Engineer: The target is a DUF2384 domain-containing protein from Gammaproteobacteria.

Target sequence: MTESRKYAPECPPNNIWTELKLPSEDAKVRAMVRTGFSVDLLTNIANIIGFRLALVARSIGIPSKTLARRRKHGLFNSEESGRIFCLIQVTDRVTSLFEGDRKSAGQWMQTSIPALGQKKPIEMLETTADTLAVLNLITRLEFGVHS

Starting nanobody, numbered sequentially along the chain: EVQLQASGGGLVQAGGSLRLSCAASGRTSSIRAMAWFRQAPGKEREFVTAISYLAAYTSYTDSVKGRFTISRDNAKNTVYLEMNSLKPEDTAVYYCATGNSDRIRGIRREGFYNYWGQGTQVTVSS

Structure prediction before any mutation:
């Protein structure tokens, strides 16, 4: 079988970074993290994975009062923006894992996973260590590393 | 190698329920995913549902969503298919299959699966 040749996605999306209108240069994105991301950016990320903004903010450790303040008066701080940056990475990877099927990606993010100690991926975005565990699992699921 | 034994089929009236079982034996440690496919008379075999062990991910064909549930008993190397609100168009031979990849991509394709059971007949009368 030339099994990989029979079908290409009809309209594959650009990667998440392009859809979010983020610069391609790593240095410019790092500067945006230091300056702070907007609530609009977080809203756009939430829409990609099909979650309410309040849920996404809570998942990365941003309390509801803080979110309300950011909506009125500015940007997230650099620490909050660092967690948003990691969220963008997870969003990109999970969307790619499901080949652009965002409904399946979002559902998976809410599924309790034995390999993650029965936690849901959406519950593992507050710390770098947990986020890395999610990213490593996605890699195993993309490439089918042995069993 | 892996051997699969599917059971639990039968005759049921529309609106009824059945529970299929697929028990695996042999080198079951190599199993990373299991699926149910079905083949109605005169039709090609089609994907019904699958479960990926590592991801705890389940996939369903659209026509069975909300009615069928795949589940797994880790201790018994067995998966189940609970079929509710059965319709005459669900009439088919149901085959279980196993795959040895942690991959999610391709889990709906027959080529993903390397071992197949003999099938169990489900007949839904109107």
């Amino acid at each position: 079988m030339t099994e990989s040749r029979k079908y290409a996605p009809e309209c594959p999306p650009n990667n998440i970074w392009t859809e979010l209108k983020l610069p391609s240069e790593d240095a410019k994105v790092r500067a945006m993290v230091r300056t702070g991301f907007s609530v609009d950016l977080l809203t756009n990320i939430a829409n990609i994975i099909g979650f309410r903004l309040a849920l996404v903010a809570r998942s990365i450790g941003i309390p509801s009062k803080t979110l309300a303040r950011r909506r009125k008066h500015g940007l997230f701080n650099s620490e909050e923006s660092g967690r948003i940056f990691c969220l963008i990475q997870v969003t990109d990877r999970v969307t790619s894992l499901f080949e652009g099927d965002r409904k399946s990606a979002g559902q998976w993010m809410q599924t309790s996973i034995p390999a993650l100690g029965q936690k849901k991926p959406i519950e593992m975005l507050e710390t770098t260590a947990d986020t890395l565990a999610v990213l490593n699992l996605i890699t195993r699921l993309e490439f089918g590393v042995h069993s | 190698e892996v051997q699969l034994q599917a059971s639990g089929g039968g005759l049921v009236q529309a609106g009824g329920s059945l529970r299929l079982s697929c028990a695996a034996s042999g080198r079951t440690s190599s199993i990373r995913a299991m699926a149910w496919f079905r083949q109605a008379p005169g039709k090609e075999r089609e994907f019904v549902t699958a479960i990926s062990y590592l991801a705890a991910y389940t996939s369903y064909t659209d026509s069975v969503k909300g009615r069928f549930t795949i589940s797994r008993d880790n201790a018994k190397n067995t998966v189940y298919l609970e079929m509710n609100s059965l319709k005459p168009e669900d009439t088919a031979v149901y085959y279980c299959a196993t795959g040895n990849s942690d991959r999610i991509r391709g889990i709906r394709r027959e080529g993903f699966y390397n071992y197949w059971g003999q099938g169990t007949q489900v007949t839904v009368s109107s």

Analyst: The structures and effects here are computed rather than measured, so real binding may differ.

Engineer: The first trial swaps Y to E at position 57, in the binder's CDR2. What happens?

Analyst: It is predicted to weaken binding greatly. The tyrosine rests against target F98, whereas the glutamate variant has no reliable pose. A charge is probably a poor substitute for a ring beside that hydrophobic residue.

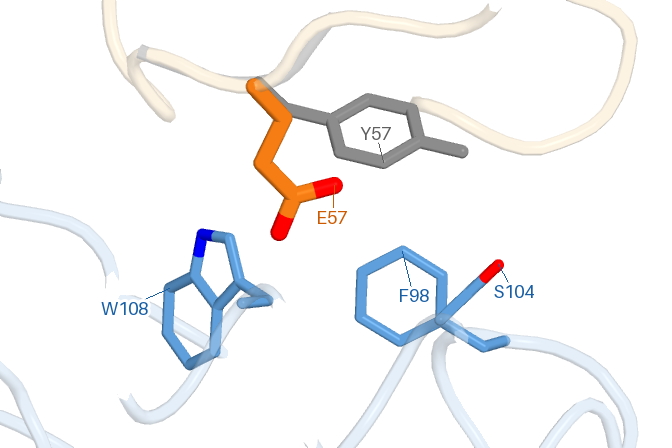
Y to E at position 57, overlaid on the parent's pose near target F98, S104 and W108, with the old side chain gray, the new one orange and target residues blue. Each close-up shows one of several predicted models, with close polar atoms joined by dashes; the text goes by what most predictions agree on, which may be fewer bonds.

Engineer: What about R to M at position 103 with R to H at position 105, both in CDR3?

Analyst: Predicted binding weakens sharply, and the model cannot place the binder with confidence. In the parent, R103 lies against target F143 and G144, and R105 forms a salt bridge with target E99. Losing positive charge may matter, but either swap could be responsible.

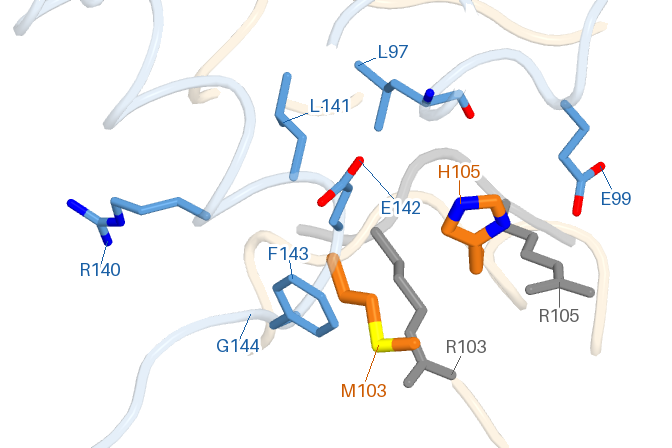
R to M at position 103 and R to H at position 105, with target L97, E99 and R140 through G144.

Engineer: And T to F at position 58, in CDR2?

Analyst: That is predicted to strengthen binding, so it becomes the parent. Neither residue holds a steady contact with the target in this pose, which leaves the gain unexplained.

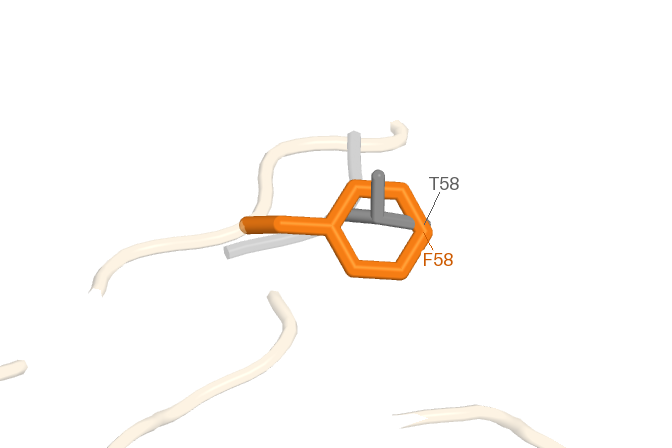
T to F at position 58, with no target residue near enough to draw.

Engineer: Next is A to G at position 56 in CDR2, plus G to D at position 111 in CDR3.

Analyst: The pair is predicted to weaken binding substantially. Binder position 56 only grazes the target loop around T111 before and after, and binder position 111 makes no lasting contact. R105 trades its bridge to target E99 for a hydrogen bond to target S96. Removing one glycine and adding another might alter the binder's loop shapes.

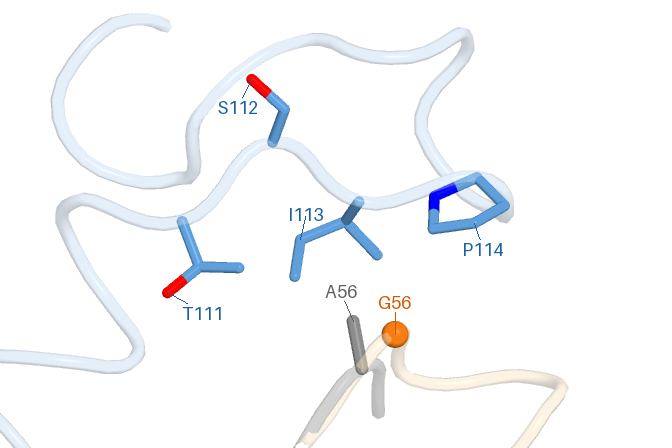
A to G at position 56, beside target T111, S112, I113 and P114.

Engineer: How does L to F at position 54 in CDR2 fare, with I to V at position 104 in CDR3?

Analyst: Predicted binding is essentially unchanged, and the parent stays. L54 sits against target L137, R140 and L141. In a shifted pose, F54 meets target A115 and R140, with a backbone hydrogen bond to A115. V104 keeps the backbone bond to target L141 but gives up packing on target L97 and F98. Binder Y57 gains L97 while R105 loses target E99, so gains and losses may cancel.

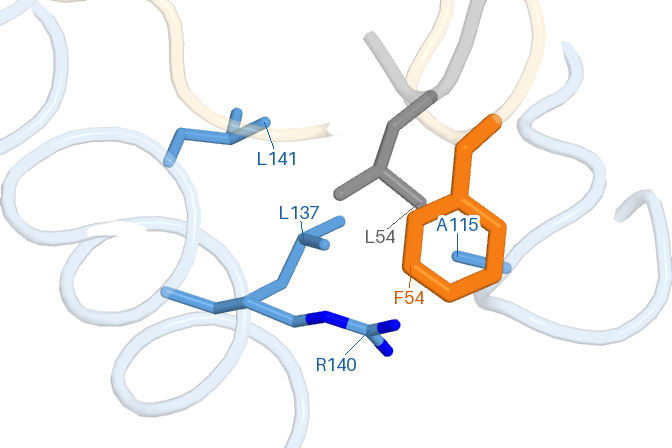
L to F at position 54, with target A115, L137, R140 and L141.

Engineer: Suppose L to F at position 54 comes with R to S at position 109, in CDR3.

Analyst: That is predicted to weaken binding heavily. F54 keeps the leucine's partners and adds target A115, though without the backbone bond. Binder position 109 loses only a faint touch on target R5, and R105 switches its salt bridge from target E99 to E142. These changes don't clearly account for so large a drop.

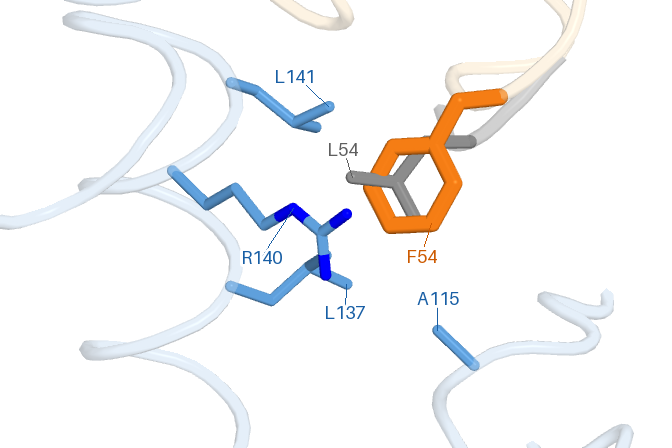
L to F at position 54, among target A115, L137, R140 and L141.

Engineer: And L to F at position 54 with its neighbor, Y to F at position 53?

Analyst: The model expects much weaker binding. Position 53 has no stable target contact with either ring. F54 again packs without the backbone bond to target A115, and R105 again turns to target E142. That arrangement may be unfavorable, but neither swap can be blamed alone.

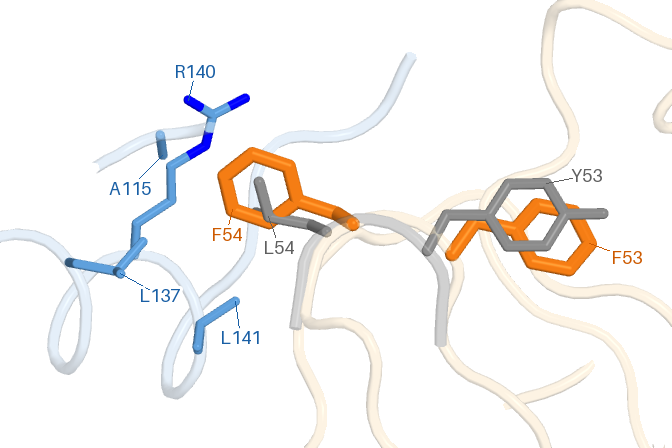
L to F at position 54 and Y to F at position 53, with target A115, L137, R140 and L141.

Engineer: What if L to F at position 54 is paired with S to L at position 52, also in CDR2?

Analyst: This combination is predicted to strengthen binding, and both swaps carry forward. L52 brushes target L141, where serine had no steady contact. The pose shifts, and F54 exchanges the leucine's packing for the backbone bond to target A115. Binder A55 gains target L137, and Y57 packs against target L97 and hydrogen-bonds to its backbone. I104 loses target F98 and R105 loses target E99, so that bridge appears dispensable. Given its mixed results, F54 seems to depend on the accompanying swap.

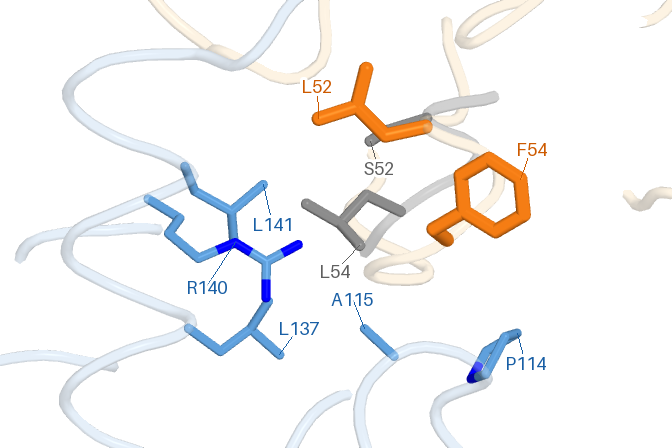
L to F at position 54 and S to L at position 52, near target P114, A115, L137, R140 and L141.

Engineer: Now Y to F at position 53, with N to V at position 100 in CDR3?

Analyst: Binding is predicted to strengthen, making this the new parent. Either ring at 53 just skims target P114, and neither residue at 100 steadily meets the target, so the contacts offer no explanation. Y to F at 53 was also part of an earlier predicted loss, so it isn't helpful in every setting, if at all.

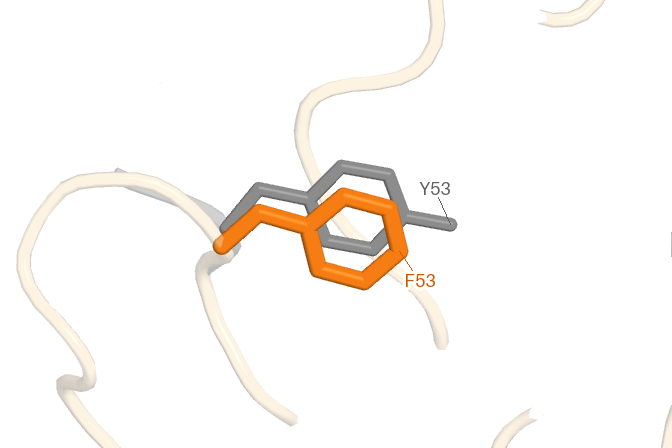
Y to F at position 53, with no target residue within drawing range.

Engineer: What comes of F to W at position 54 and R to K at position 108, in CDR3?

Analyst: They are predicted to strengthen binding, and the parent takes both. W54 retains the backbone bond to target A115 and adds packing against target A115, L137, R140 and L141. Binder position 108 forms a salt bridge with target E99 as either arginine or lysine. The larger ring covering a mostly hydrophobic patch is a plausible cause, though the swaps aren't separated.

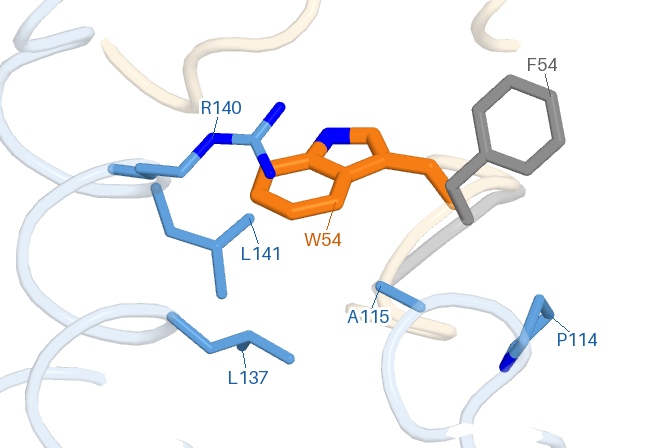
F to W at position 54, with target P114, A115, L137, R140 and L141.

Engineer: Take Y to I at position 57 together with I to N at position 104.

Analyst: Together they are predicted to weaken binding severely. Y57 covers target L97, F98 and L141, while I57 exchanges L97 for target W108. N104 keeps the backbone bond to L141 and adds a hydrogen bond to the L97 backbone, but loses the isoleucine's packing on L141 and target E142. Binder F58, which packs against the target in the parent, loses target F98 and S104. The new polar bond probably can't repay the lost packing.

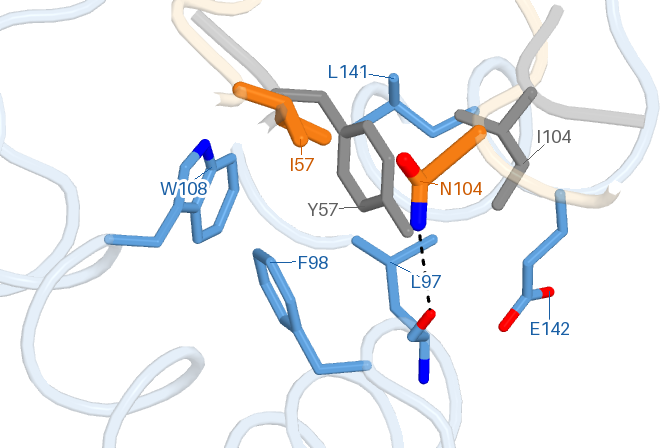
Y to I at position 57 and I to N at position 104, with target L97, F98, W108, L141 and E142.

Engineer: How about W to G at position 54 and F to T at position 58?

Analyst: Weaker binding is predicted. G54 preserves the backbone bond to target A115 but none of the tryptophan's packing. F58 lies against target F98, S104, Q107 and W108, whereas T58 hardly reaches F98. Binder K108 also loses its bridge to target E99. Stripping away the rings likely leaves both patches poorly covered.

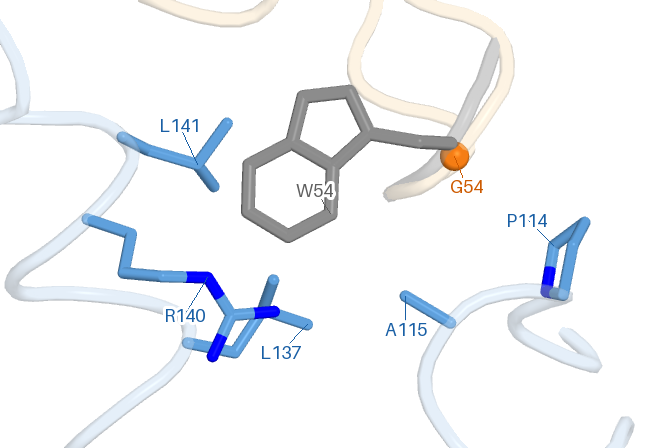
W to G at position 54, beside target P114, A115, L137, R140 and L141.

Engineer: What of F to D at position 53 with Y to R at position 57?

Analyst: They are predicted to weaken binding by a wide margin. D53 skims target P114 just as phenylalanine does. R57 keeps the tyrosine's packing partners and hydrogen-bonds to the backbone of target L97, while binder A55 loses target L137. With contacts so similar, the cost may come from placing charge against hydrophobic surface, though the aspartate could contribute too.

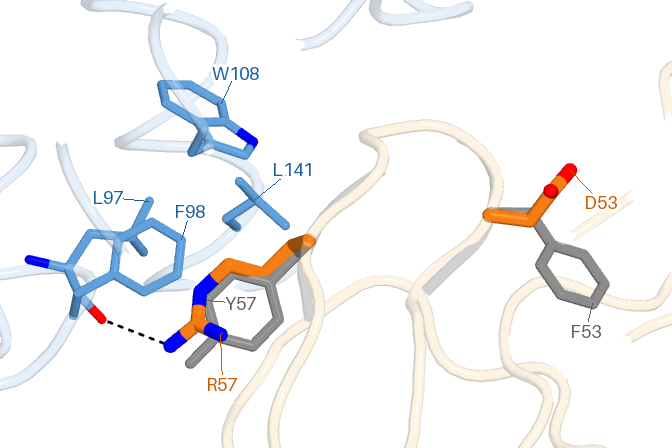
Y to R at position 57 and F to D at position 53, with target L97, F98, W108 and L141.

Engineer: And moving a hydroxyl, through Y to F at position 57 and F to Y at position 58?

Analyst: That is predicted to weaken binding. F57 holds target L97 and F98 but loses L141. Y58 stays on F98 and hydrogen-bonds to the backbone of target S104 and W108, yet no longer packs against those residues or target Q107. Binder A55 loses target L137 too. Close packing seems worth more here than added hydrogen bonds.

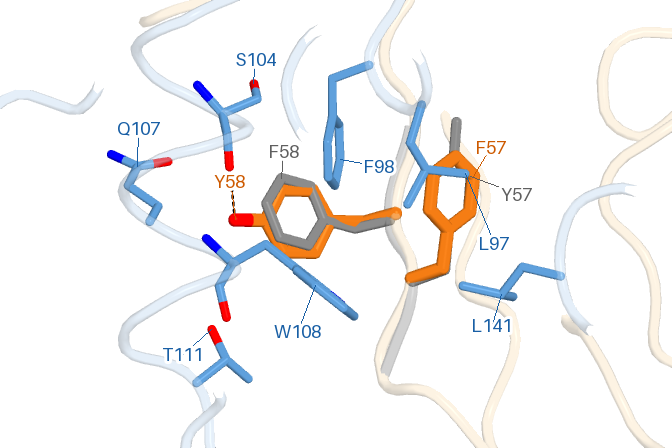
Y to F at position 57 and F to Y at position 58, with target L97, F98, S104, Q107, W108, T111 and L141.

Engineer: What happens with R to Q at position 103 and I to V at position 104?

Analyst: Predicted binding stays about level, so the parent is retained. Q103 still rests on target G144 but lacks the arginine's hydrogen bond to the backbone of target F143. V104 loses target E142 while keeping both packing and the backbone bond with target L141. Those retained contacts may be the ones that count.

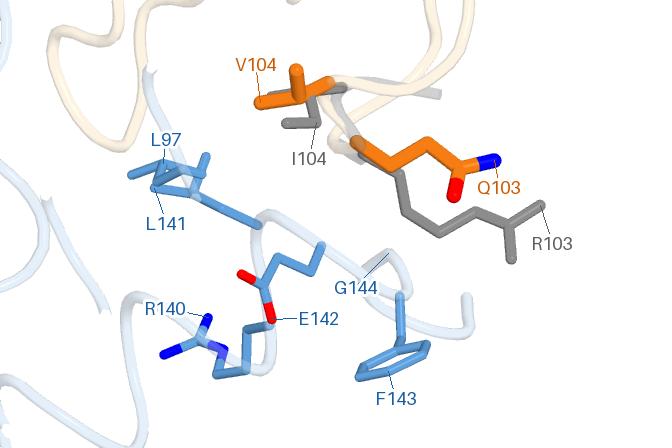
R to Q at position 103 and I to V at position 104, with target L97 and R140 through G144.

Engineer: And F to L at position 58 with K to L at position 108?

Analyst: The prediction is for far weaker binding. L58 only grazes target F98, giving up the ring's broad contact, and binder L108 cannot form the salt bridge to target E99. Binder A55 also loses target L137. Lost packing and lost charge pairing could each contribute.

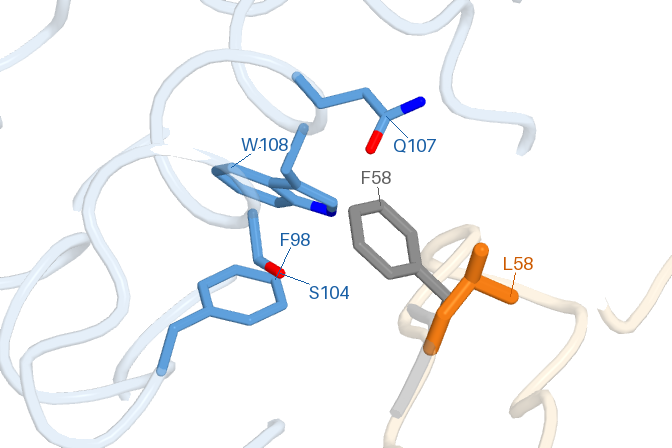
F to L at position 58, beside target F98, S104, Q107 and W108.

Engineer: Which design comes out best overall?

Analyst: The parent from trial 10, carrying L52, F53, W54, F58, V100 and K108. It has a confidently modelled interface and is predicted to bind far more strongly than the start.

Its sequence: EVQLQASGGGLVQAGGSLRLSCAASGRTSSIRAMAWFRQAPGKEREFVTAILFWAAYFSYTDSVKGRFTISRDNAKNTVYLEMNSLKPEDTAVYYCATGVSDRIRGIKREGFYNYWGQGTQVTVSS

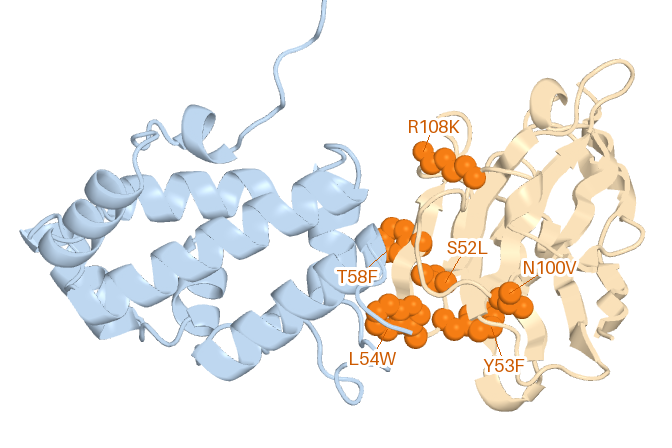
The whole final complex, with the target pale blue, the binder pale orange and side chains that differ from the start as orange spheres.

Engineer: So what does this target want from a binder?

Analyst: The predictions favor aromatic CDR2 side chains over its hydrophobic helical surface: W54 on target A115, L137, R140 and L141, Y57 on target L97, F98 and L141, and F58 on target F98, S104, Q107 and W108. Backbone hydrogen bonds join binder W54, A55 and I104 to target A115, W108 and L141, respectively.

In CDR3, they favor isoleucine or valine at 104 and accept arginine or glutamine at 103. At the edge, binder K108 pairs with target E99, and framework K65 with target D101.

They disfavor charge at binder position 57, smaller side chains replacing the rings, and trading hydrophobic packing for polar bonds. Most swaps come in pairs, so these individual preferences remain inferences.